Scientist: The target is a multisensor hybrid histidine kinase from Cyanobacteriota, possibly just one domain of it: MQTKRILIIDDEETIQTVVQFGIKMAAGWEVFTASSGFEGIQAAQTAKPDAILLDVMMPDMDGIATFKELQSHSETEQIPVILLTAKAQTAEKRQFNDLGVSGVITKPFNSLDLPEQISRILHW

The starting antibody Fv, numbered sequentially along its heavy (H:) and light (L:) chains, is: VH: QVQLVQSGAEVKKPGSSVKVSCKASGGSFSDLNIHWVRQAPGQGLEYLGYIIVLIEEANYNEKFKGRVTITADKSTSTAYMELSSLRSEDTAVYYCARSVSSPEGPLMDYWGQGTMVTVSS VL: DVVMTQSPLSLPVTLGQPASISCRSSQSLQTSNGINFLYWFQQRPGQSPRRLIYKASNRDSGVPDRFSGSGSGTDFTLKISRVEAEDVGVYYCMQARKSPLTFGQGTKLEIK

Predicted structure:
Amino acid sequence: MQTKRILIIDDEETIQTVVQFGIKMAAGWEVFTASSGFEGIQAAQTAKPDAILLDVMMPDMDGIATFKELQSHSETEQIPVILLTAKAQTAEKRQFNDLGVSGVITKPFNSLDLPEQISRILHW
Amino acid sequence: QVQLVQSGAEVKKPGSSVKVSCKASGGSFSDLNIHWVRQAPGQGLEYLGYIIVLIEEANYNEKFKGRVTITADKSTSTAYMELSSLRSEDTAVYYCARSVSSPEGPLMDYWGQGTMVTVSS
Amino acid sequence: DVVMTQSPLSLPVTLGQPASISCRSSQSLQTSNGINFLYWFQQRPGQSPRRLIYKASNRDSGVPDRFSGSGSGTDFTLKISRVEAEDVGVYYCMQARKSPLTFGQGTKLEIK
Repeated sequence: MQTKRILIIDDEETIQTVVQFGIKMAAGWEVFTASSGFEGIQAAQTAKPDAILLDVMMPDMDGIATFKELQSHSETEQIPVILLTAKAQTAEKRQFNDLGVSGVITKPFNSLDLPEQISRILHW
Repeated sequence: QVQLVQSGAEVKKPGSSVKVSCKASGGSFSDLNIHWVRQAPGQGLEYLGYIIVLIEEANYNEKFKGRVTITADKSTSTAYMELSSLRSEDTAVYYCARSVSSPEGPLMDYWGQGTMVTVSS
Repeated sequence: DVVMTQSPLSLPVTLGQPASISCRSSQSLQTSNGINFLYWFQQRPGQSPRRLIYKASNRDSGVPDRFSGSGSGTDFTLKISRVEAEDVGVYYCMQARKSPLTFGQGTKLEIK
């Protein structure tokens, strides 16, 4: 697989660390981190990642609002976004498809599996 | 503008549960996040958690994990907070508050009137 | 959890005089792009909290201009330039940088 550049947007630093380590260990991909929706939008513009993992549950600017803002900027609207959600059973496919996200990964996840899951969702 | 109207006061026994409602009007309920905050008599504000109504996903303060459940019913534009295994220290006024995306910031700009929950033997 | 510490906890003020409330966080509330996730609320006696200041320094619509917020990082201040009778109540700072959201202990403002 090609080396990919992933941005994780999640307010929990422990999750950021686990994702960085797991993706690096499993695939050798580069991982950027942001701790809020606001930081994440700036990081997406600067780093221009190949994909964004976006946590839904963030305190001020949640993942839904962050995704909508990413879509409003021409420089970030093309970057595929995968939501991280605890809503396991019915991650309402219609609701997520209507939003325009590229996919959903349910929490908890094994971070060593993330490169394969991302590649499957994005057809890499 | 948006109003949040909460259910009435409740008196409960230790070990029981309470379910407080928060009905939203004056806007699109699916676009809201609903936060829950409590205040024991003479005490400060304490955060319980919130729900993103669109996807019905809730997040909780770990202090209350296992005892609090936050839900939403889109058909009635109503959010709920349920607290189980009640103790006397759960006696408090329970507030709901909303978040919306706006230039003024998205967080807790409107609050419900509060619901007094009294836990006594 | 981010610990929010207010001082003073009790603030008696002469009507018409200024008031100042300090709020400190155990961790920085500032993002790399300069946004401070710090909020101020007023709770008048018998009422729900009301948001006064969002993102450290922005007054909400309908909040008198005698209220101002300042600070960054870990140190924040709410000022009332000229206290009026309707300003009596408890003032809370709150951080929204990290889950869970946390409040300061509150500062009770009274007219002496």

Colleague: All structures and binding outcomes here are computed predictions, not measurements.

Scientist: H:Leu54 rests against target Leu99. How does predicted affinity change with H:leucine 54 to tyrosine?

Colleague: It holds steady, so the leucine stays. The tyrosine lies against target Gln95 instead, apparently trading one contact for another of similar worth.

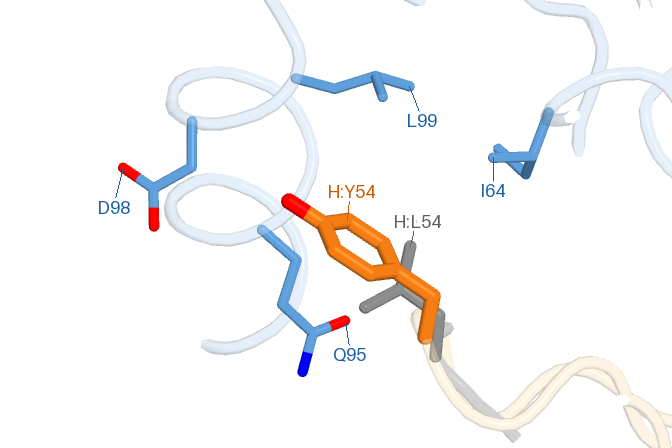
H:leucine 54 to tyrosine, with the old side chain gray, the new one orange, and target residues including Gln95 and Leu99 blue. Dashes in these pictures mark polar contacts in a single prediction; the description keeps to bonds found in a majority of the models.

Scientist: L:Ala96 grazes target Pro59 and Asp60. True or false: L:alanine 96 to glutamate strengthens binding.

Colleague: False; predicted binding gets weaker. The glutamate presses on both residues and forms a backbone hydrogen bond with Asp60, while H:Ser101 gains one to target Lys68. But L:Tyr39 loses its bond to Asp60, and L:Lys55 leaves target Phe38. Crowding an acid against another acid probably costs more than it gains.

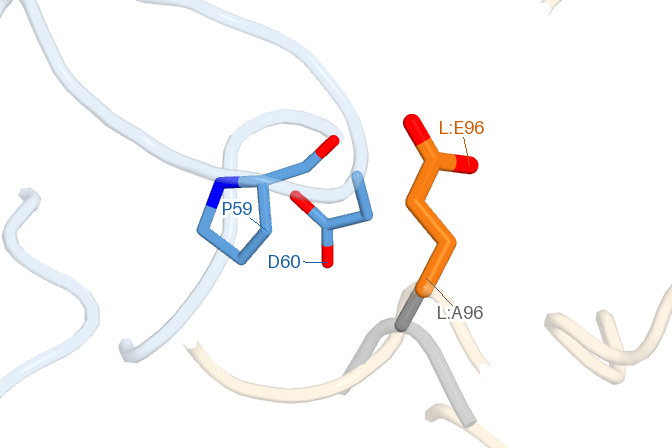
L:alanine 96 to glutamate, beside target Pro59 and Asp60.

Scientist: H:Leu107 only brushes target Asp60. Does H:leucine 107 to alanine make the binder less effective?

Colleague: No; it is predicted to be about equally effective, and is not kept. Alanine also just brushes Asp60, suggesting that leucine's bulk adds little. New contacts elsewhere, with target Met61, Gln42 and Ser35, bring no clear benefit.

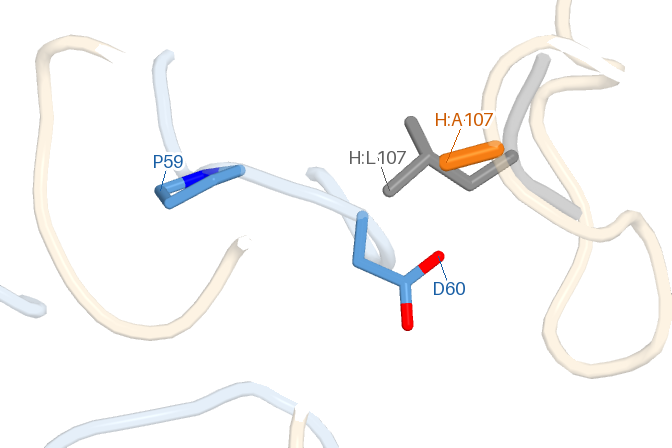
H:leucine 107 to alanine, near target Pro59 and Asp60.

Scientist: This candidate combines H:proline 106 to glycine, L:serine 32 to glycine and L:lysine 55 to aspartate. The proline has no stable contact, the serine's backbone bonds to target Glu39, and the lysine leans on target Phe38. What happens to predicted affinity?

Colleague: It stays about level, so none is kept. L:Gly32 preserves the backbone bond, which needs no side chain, and H:Gly106 remains unengaged. L:Asp55 sits near the like charge of target Asp60; the contacts don't explain why that is tolerated.

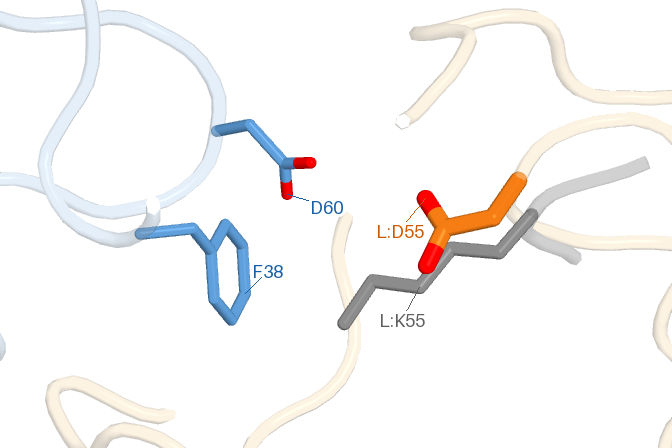
L:lysine 55 to aspartate, with target Phe38 and Asp60.

Scientist: H:Asn33 hydrogen-bonds to target Asp62, H:Ser101 skims target Ala65, and L:Ser32 has that backbone bond. True or false: H:asparagine 33 to leucine, H:serine 101 to threonine and L:serine 32 to threonine together strengthen binding.

Colleague: False; predicted binding gets far weaker, and the binder cannot be placed reliably. Leucine's side chain cannot hydrogen-bond to Asp62, a plausible cause, though the substitutions can't be separated.

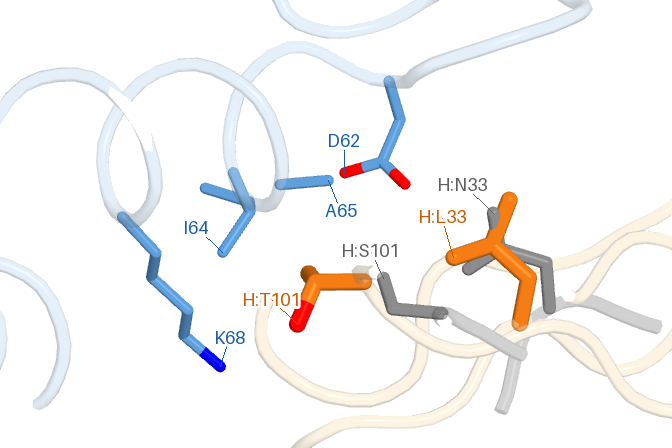
H:serine 101 to threonine and H:asparagine 33 to leucine, near target Asp62, Ala65 and Lys68.

Scientist: Consider H:glutamate 56 to arginine, H:glutamate 57 to threonine and L:lysine 98 to phenylalanine. H:Glu57 lies on target Met57 and hydrogen-bonds to target Thr85 and the Ala86 backbone. H:Glu56 grazes target Lys87, and L:Lys98 grazes target Asp11, Glu13 and Pro59. Is this candidate less effective?

Colleague: Yes, far less, by prediction. H:Thr57 still meets Met57 but loses the hydrogen bonds, H:Arg56 finds no lasting partner, and L:Phe98 hardly reaches Pro59. The lost bonds are the likeliest cause, although nothing here isolates them.

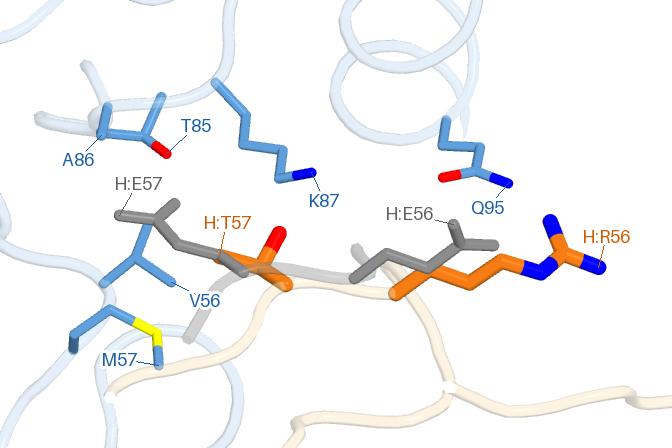
H:glutamate 57 to threonine and H:glutamate 56 to arginine, with target Met57, Thr85, Ala86 and Lys87.

Scientist: How does predicted affinity respond to L:lysine 98 to tyrosine alone, given that lysine's faint contacts?

Colleague: It holds steady, and the lysine stays. Tyrosine only skims target Pro59, while L:Asn33 picks up target Gln42. Position 98 seems peripheral, which points toward the heavy chain in the previous candidate's loss.

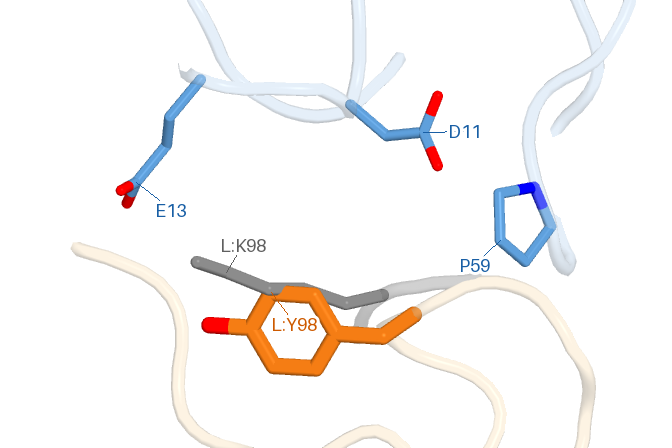
L:lysine 98 to tyrosine, near target Asp11, Glu13 and Pro59.

Scientist: Back to H:Leu54, on target Leu99. True or false: H:leucine 54 to phenylalanine strengthens binding.

Colleague: False; predicted binding is essentially unchanged, so the starting design stands. The ring keeps the Leu99 contact, its backbone bonds to target Gln95, and L:Arg97 gains a bond to target Ser35. This site appears to accept aromatic rings without rewarding them.

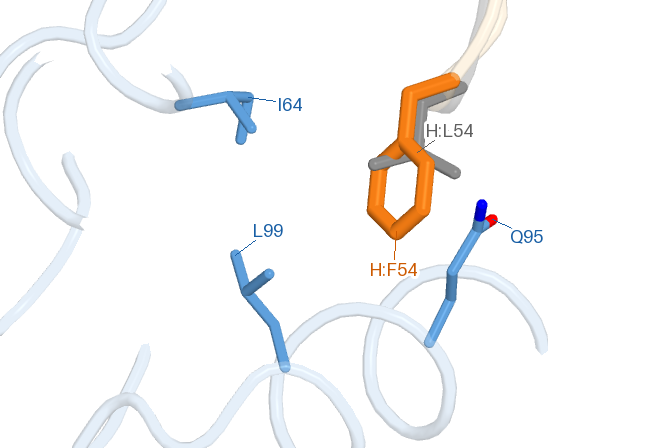
H:leucine 54 to phenylalanine, among target Ile64, Gln95 and Leu99.

Scientist: Take H:isoleucine 52 to tryptophan, H:glutamate 57 to tyrosine and H:proline 106 to phenylalanine. The isoleucine nestles against target Val56, Met57 and Asp62, the glutamate bonds to target Thr85 and Ala86, and the proline is unengaged. Is the binder less effective?

Colleague: Yes, it is predicted to be far less effective. No trustworthy bound arrangement emerges, so there are no new contacts to read. Large rings at 52 and 57 may overfill a closely fitted patch.

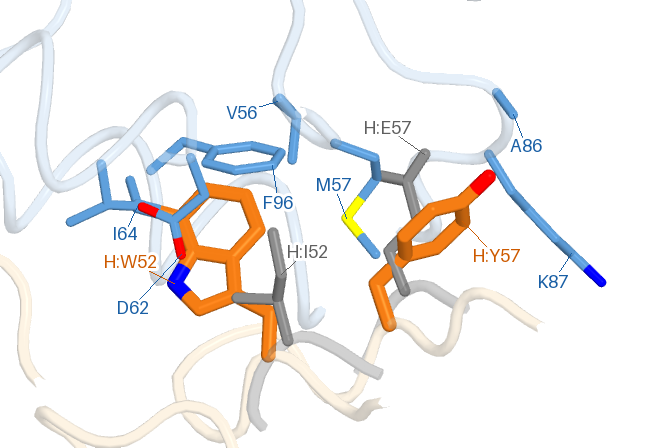
H:isoleucine 52 to tryptophan and H:glutamate 57 to tyrosine, around target Val56, Met57, Asp62 and Ala86.

Scientist: What does H:leucine 107 to proline do to predicted affinity, where leucine scarcely reaches target Asp60?

Colleague: It rises, making this the best design so far. The proline sits against Asp60, and H:Pro103 meets target Met61. Since alanine makes no difference here, smaller size alone is an unlikely explanation. Proline's ring restricts the backbone and may hold the loop in a suitable shape.

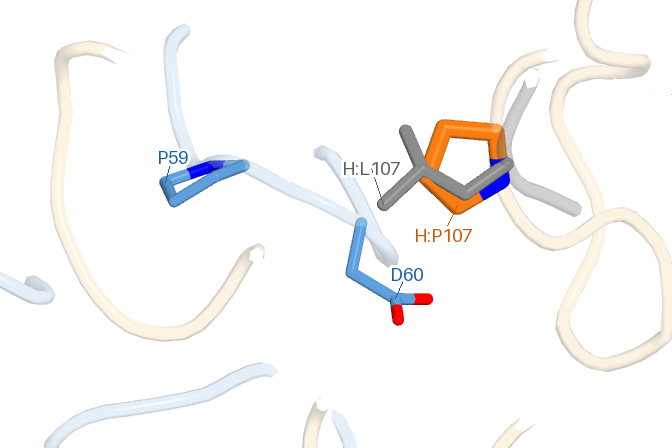
H:leucine 107 to proline, beside target Pro59 and Asp60.

Scientist: On that design, add H:proline 106 to threonine, H:methionine 108 to phenylalanine and L:phenylalanine 37 to leucine. Of the old residues, only L:Phe37 consistently touches the target, at Ser36, Phe38 and Asp60. True or false: binding strengthens.

Colleague: True, predicted binding improves greatly, and all three carry forward. L:Leu37 keeps Phe38 and Asp60, while neither new heavy-chain residue makes steady contact. H:Ser101 and H:Pro103 engage target Lys68, and L:Thr31 reaches Phe38. Meanwhile H:Pro103 leaves target Met61, L:Lys55 loses a salt bridge to Asp60, and L:Arg97 releases the target's Ser35 backbone. The loops may settle into a better fit, but no single substitution can take the credit.

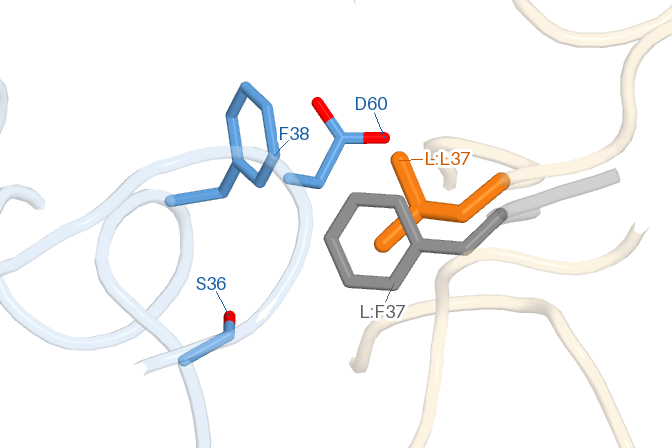
L:phenylalanine 37 to leucine, with target Ser36, Phe38 and Asp60.

Scientist: H:Pro107 now rests on target Asp60. Does H:proline 107 to isoleucine make the binder less effective?

Colleague: Yes, predicted binding is far weaker than for the best design so far. Isoleucine merely grazes Asp60, and the new contacts with target Lys68 and Phe38 disappear, despite gains at target Ile64 and Ser35. Such scattered changes support the idea that proline shapes the loop.

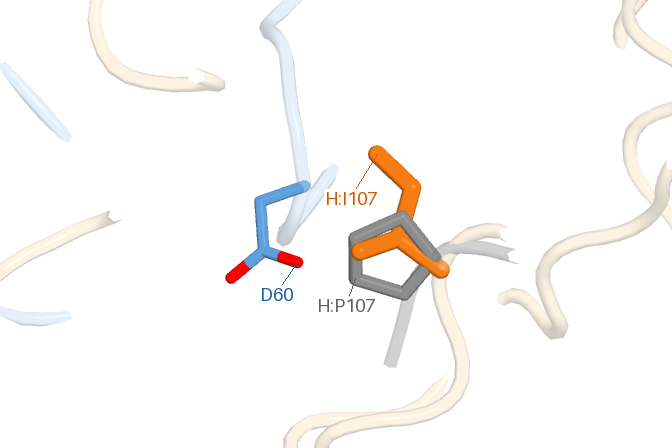
H:proline 107 to isoleucine, beside target Asp60.

Scientist: Now H:asparagine 33 to aspartate, H:serine 102 to asparagine and L:serine 99 to arginine. H:Asn33 bonds to target Asp62, H:Ser102 skims target Ala65, and L:Ser99 brushes target Asp11 and Pro59. Where does predicted affinity go?

Colleague: It falls. Yet the arginine forms salt bridges with target Asp11, Glu12 and Asp55 and contacts target Met57 and Pro59, while L:Lys98 pairs with target Glu13. H:Asn102 still skims Ala65. On the other hand, H:Asp33 faces target Asp62, the arginine approaches target Lys107, and H:Glu56 loses its backbone bond to target Lys87. Repulsion between like charges may outweigh the new bridges.

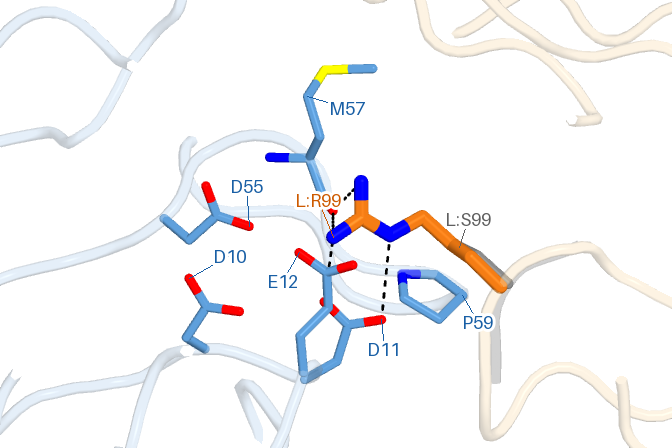
L:serine 99 to arginine, among target Asp11, Glu12, Asp55, Met57 and Pro59.

Scientist: L:Tyr39 hydrogen-bonds to target Asp60. True or false: L:tyrosine 39 to tryptophan strengthens binding.

Colleague: False; modelled binding gets much weaker. Tryptophan makes no lasting contact, H:Pro107 comes off Asp60, and L:Thr31 and L:Asn33 lose target Phe38. Tyrosine's hydroxyl probably anchors this region in a way the bulkier ring cannot.

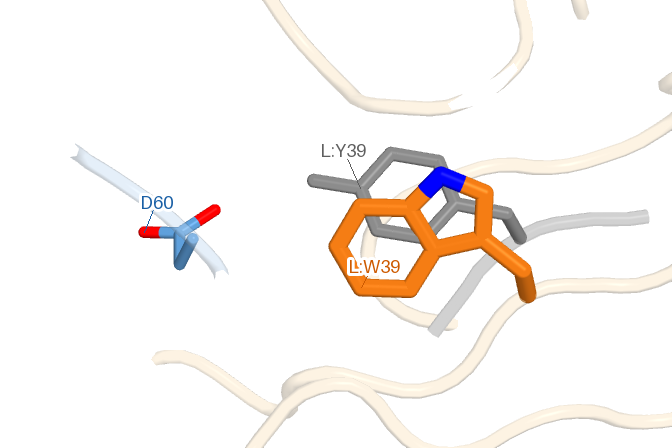
L:tyrosine 39 to tryptophan, near target Asp60.

Scientist: H:Glu57 fits against target Met57, Thr85 and Ala86, bonding to the latter pair. Does H:glutamate 57 to tryptophan alone make the binder less effective?

Colleague: Yes, expected binding is far weaker, with no dependable placement on the target. Candidates carrying threonine or tyrosine here also fare badly, so glutamate's combination of reach and hydrogen-bond acceptors probably matters.

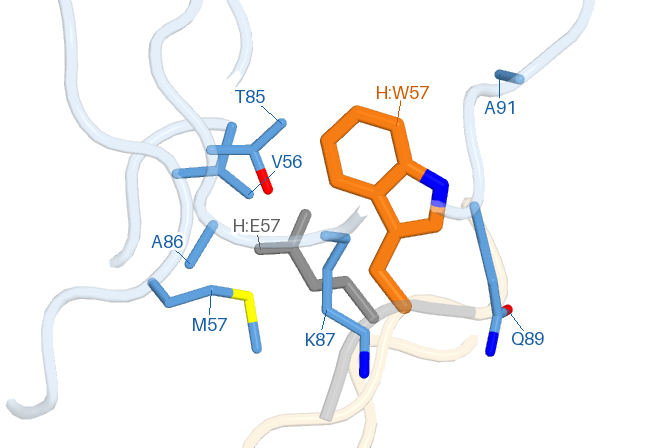
H:glutamate 57 to tryptophan, with target Met57, Thr85, Ala86 and Lys87.

Scientist: L:Ser99 lightly touches target Asp11 and Pro59. How does L:serine 99 to isoleucine change predicted affinity?

Colleague: It falls sharply. Isoleucine presses on Pro59, but H:Pro103, H:Pro107 and L:Thr31 lose their hold on target Lys68, Asp60 and Phe38, respectively. Extra bulk here may nudge the binder out of position, which could also apply to arginine.

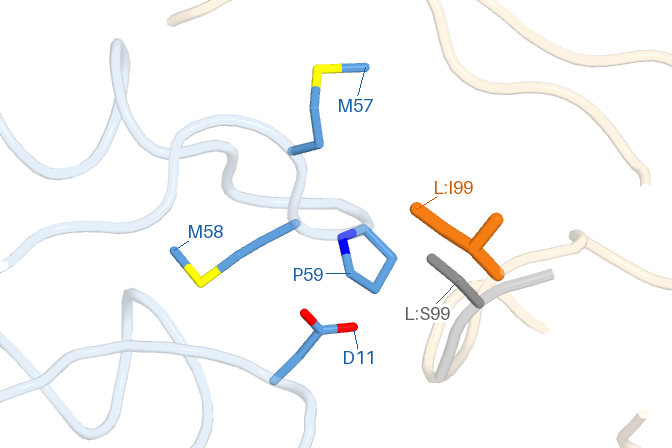
L:serine 99 to isoleucine, near target Asp11, Met57, Met58 and Pro59.

Scientist: Which design is best overall?

Colleague: The one combining H:proline 106 to threonine, H:leucine 107 to proline, H:methionine 108 to phenylalanine and L:phenylalanine 37 to leucine. Its interface is confidently modelled, and it is predicted to bind far better than the start: VH: QVQLVQSGAEVKKPGSSVKVSCKASGGSFSDLNIHWVRQAPGQGLEYLGYIIVLIEEANYNEKFKGRVTITADKSTSTAYMELSSLRSEDTAVYYCARSVSSPEGTPFDYWGQGTMVTVSS VL: DVVMTQSPLSLPVTLGQPASISCRSSQSLQTSNGINLLYWFQQRPGQSPRRLIYKASNRDSGVPDRFSGSGSGTDFTLKISRVEAEDVGVYYCMQARKSPLTFGQGTKLEIK

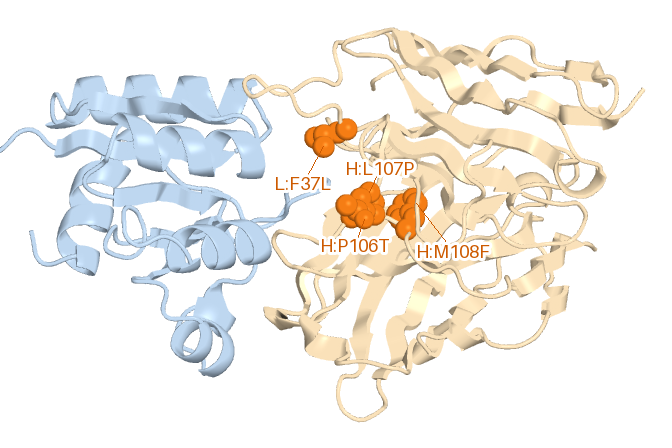
The final complex, with the target pale blue, the binder pale orange, and side chains that differ from the start as orange spheres.

Scientist: What does this target want from a binder?

Colleague: The predictions favor well-placed hydrogen bonds: H:Glu57 to target Thr85 and Ala86, L:Tyr39 to target Asp60 and, less certainly, neutral H:Asn33 to target Asp62. Around these, H:Tyr50, H:Ile52 and H:Ile55 cover the target's hydrophobic Val56, Met57 and Phe96, while L:Ile35 and L:Leu37 meet its Phe38 and L:Arg97 pairs with its Glu39.

They also favor H:Pro107 against target Asp60, with H:Thr106, H:Phe108 and L:Leu37 as a set, and small residues such as L:Ala96 and L:Ser99. H:Leu54 and L:Lys98 tolerate aromatic replacements without benefit. The predictions argue against tryptophan in place of H:Glu57 or L:Tyr39, and for caution with new acids beside target Asp60 or Asp62. Above all, they disfavor gaining a local contact at the expense of the surrounding fit.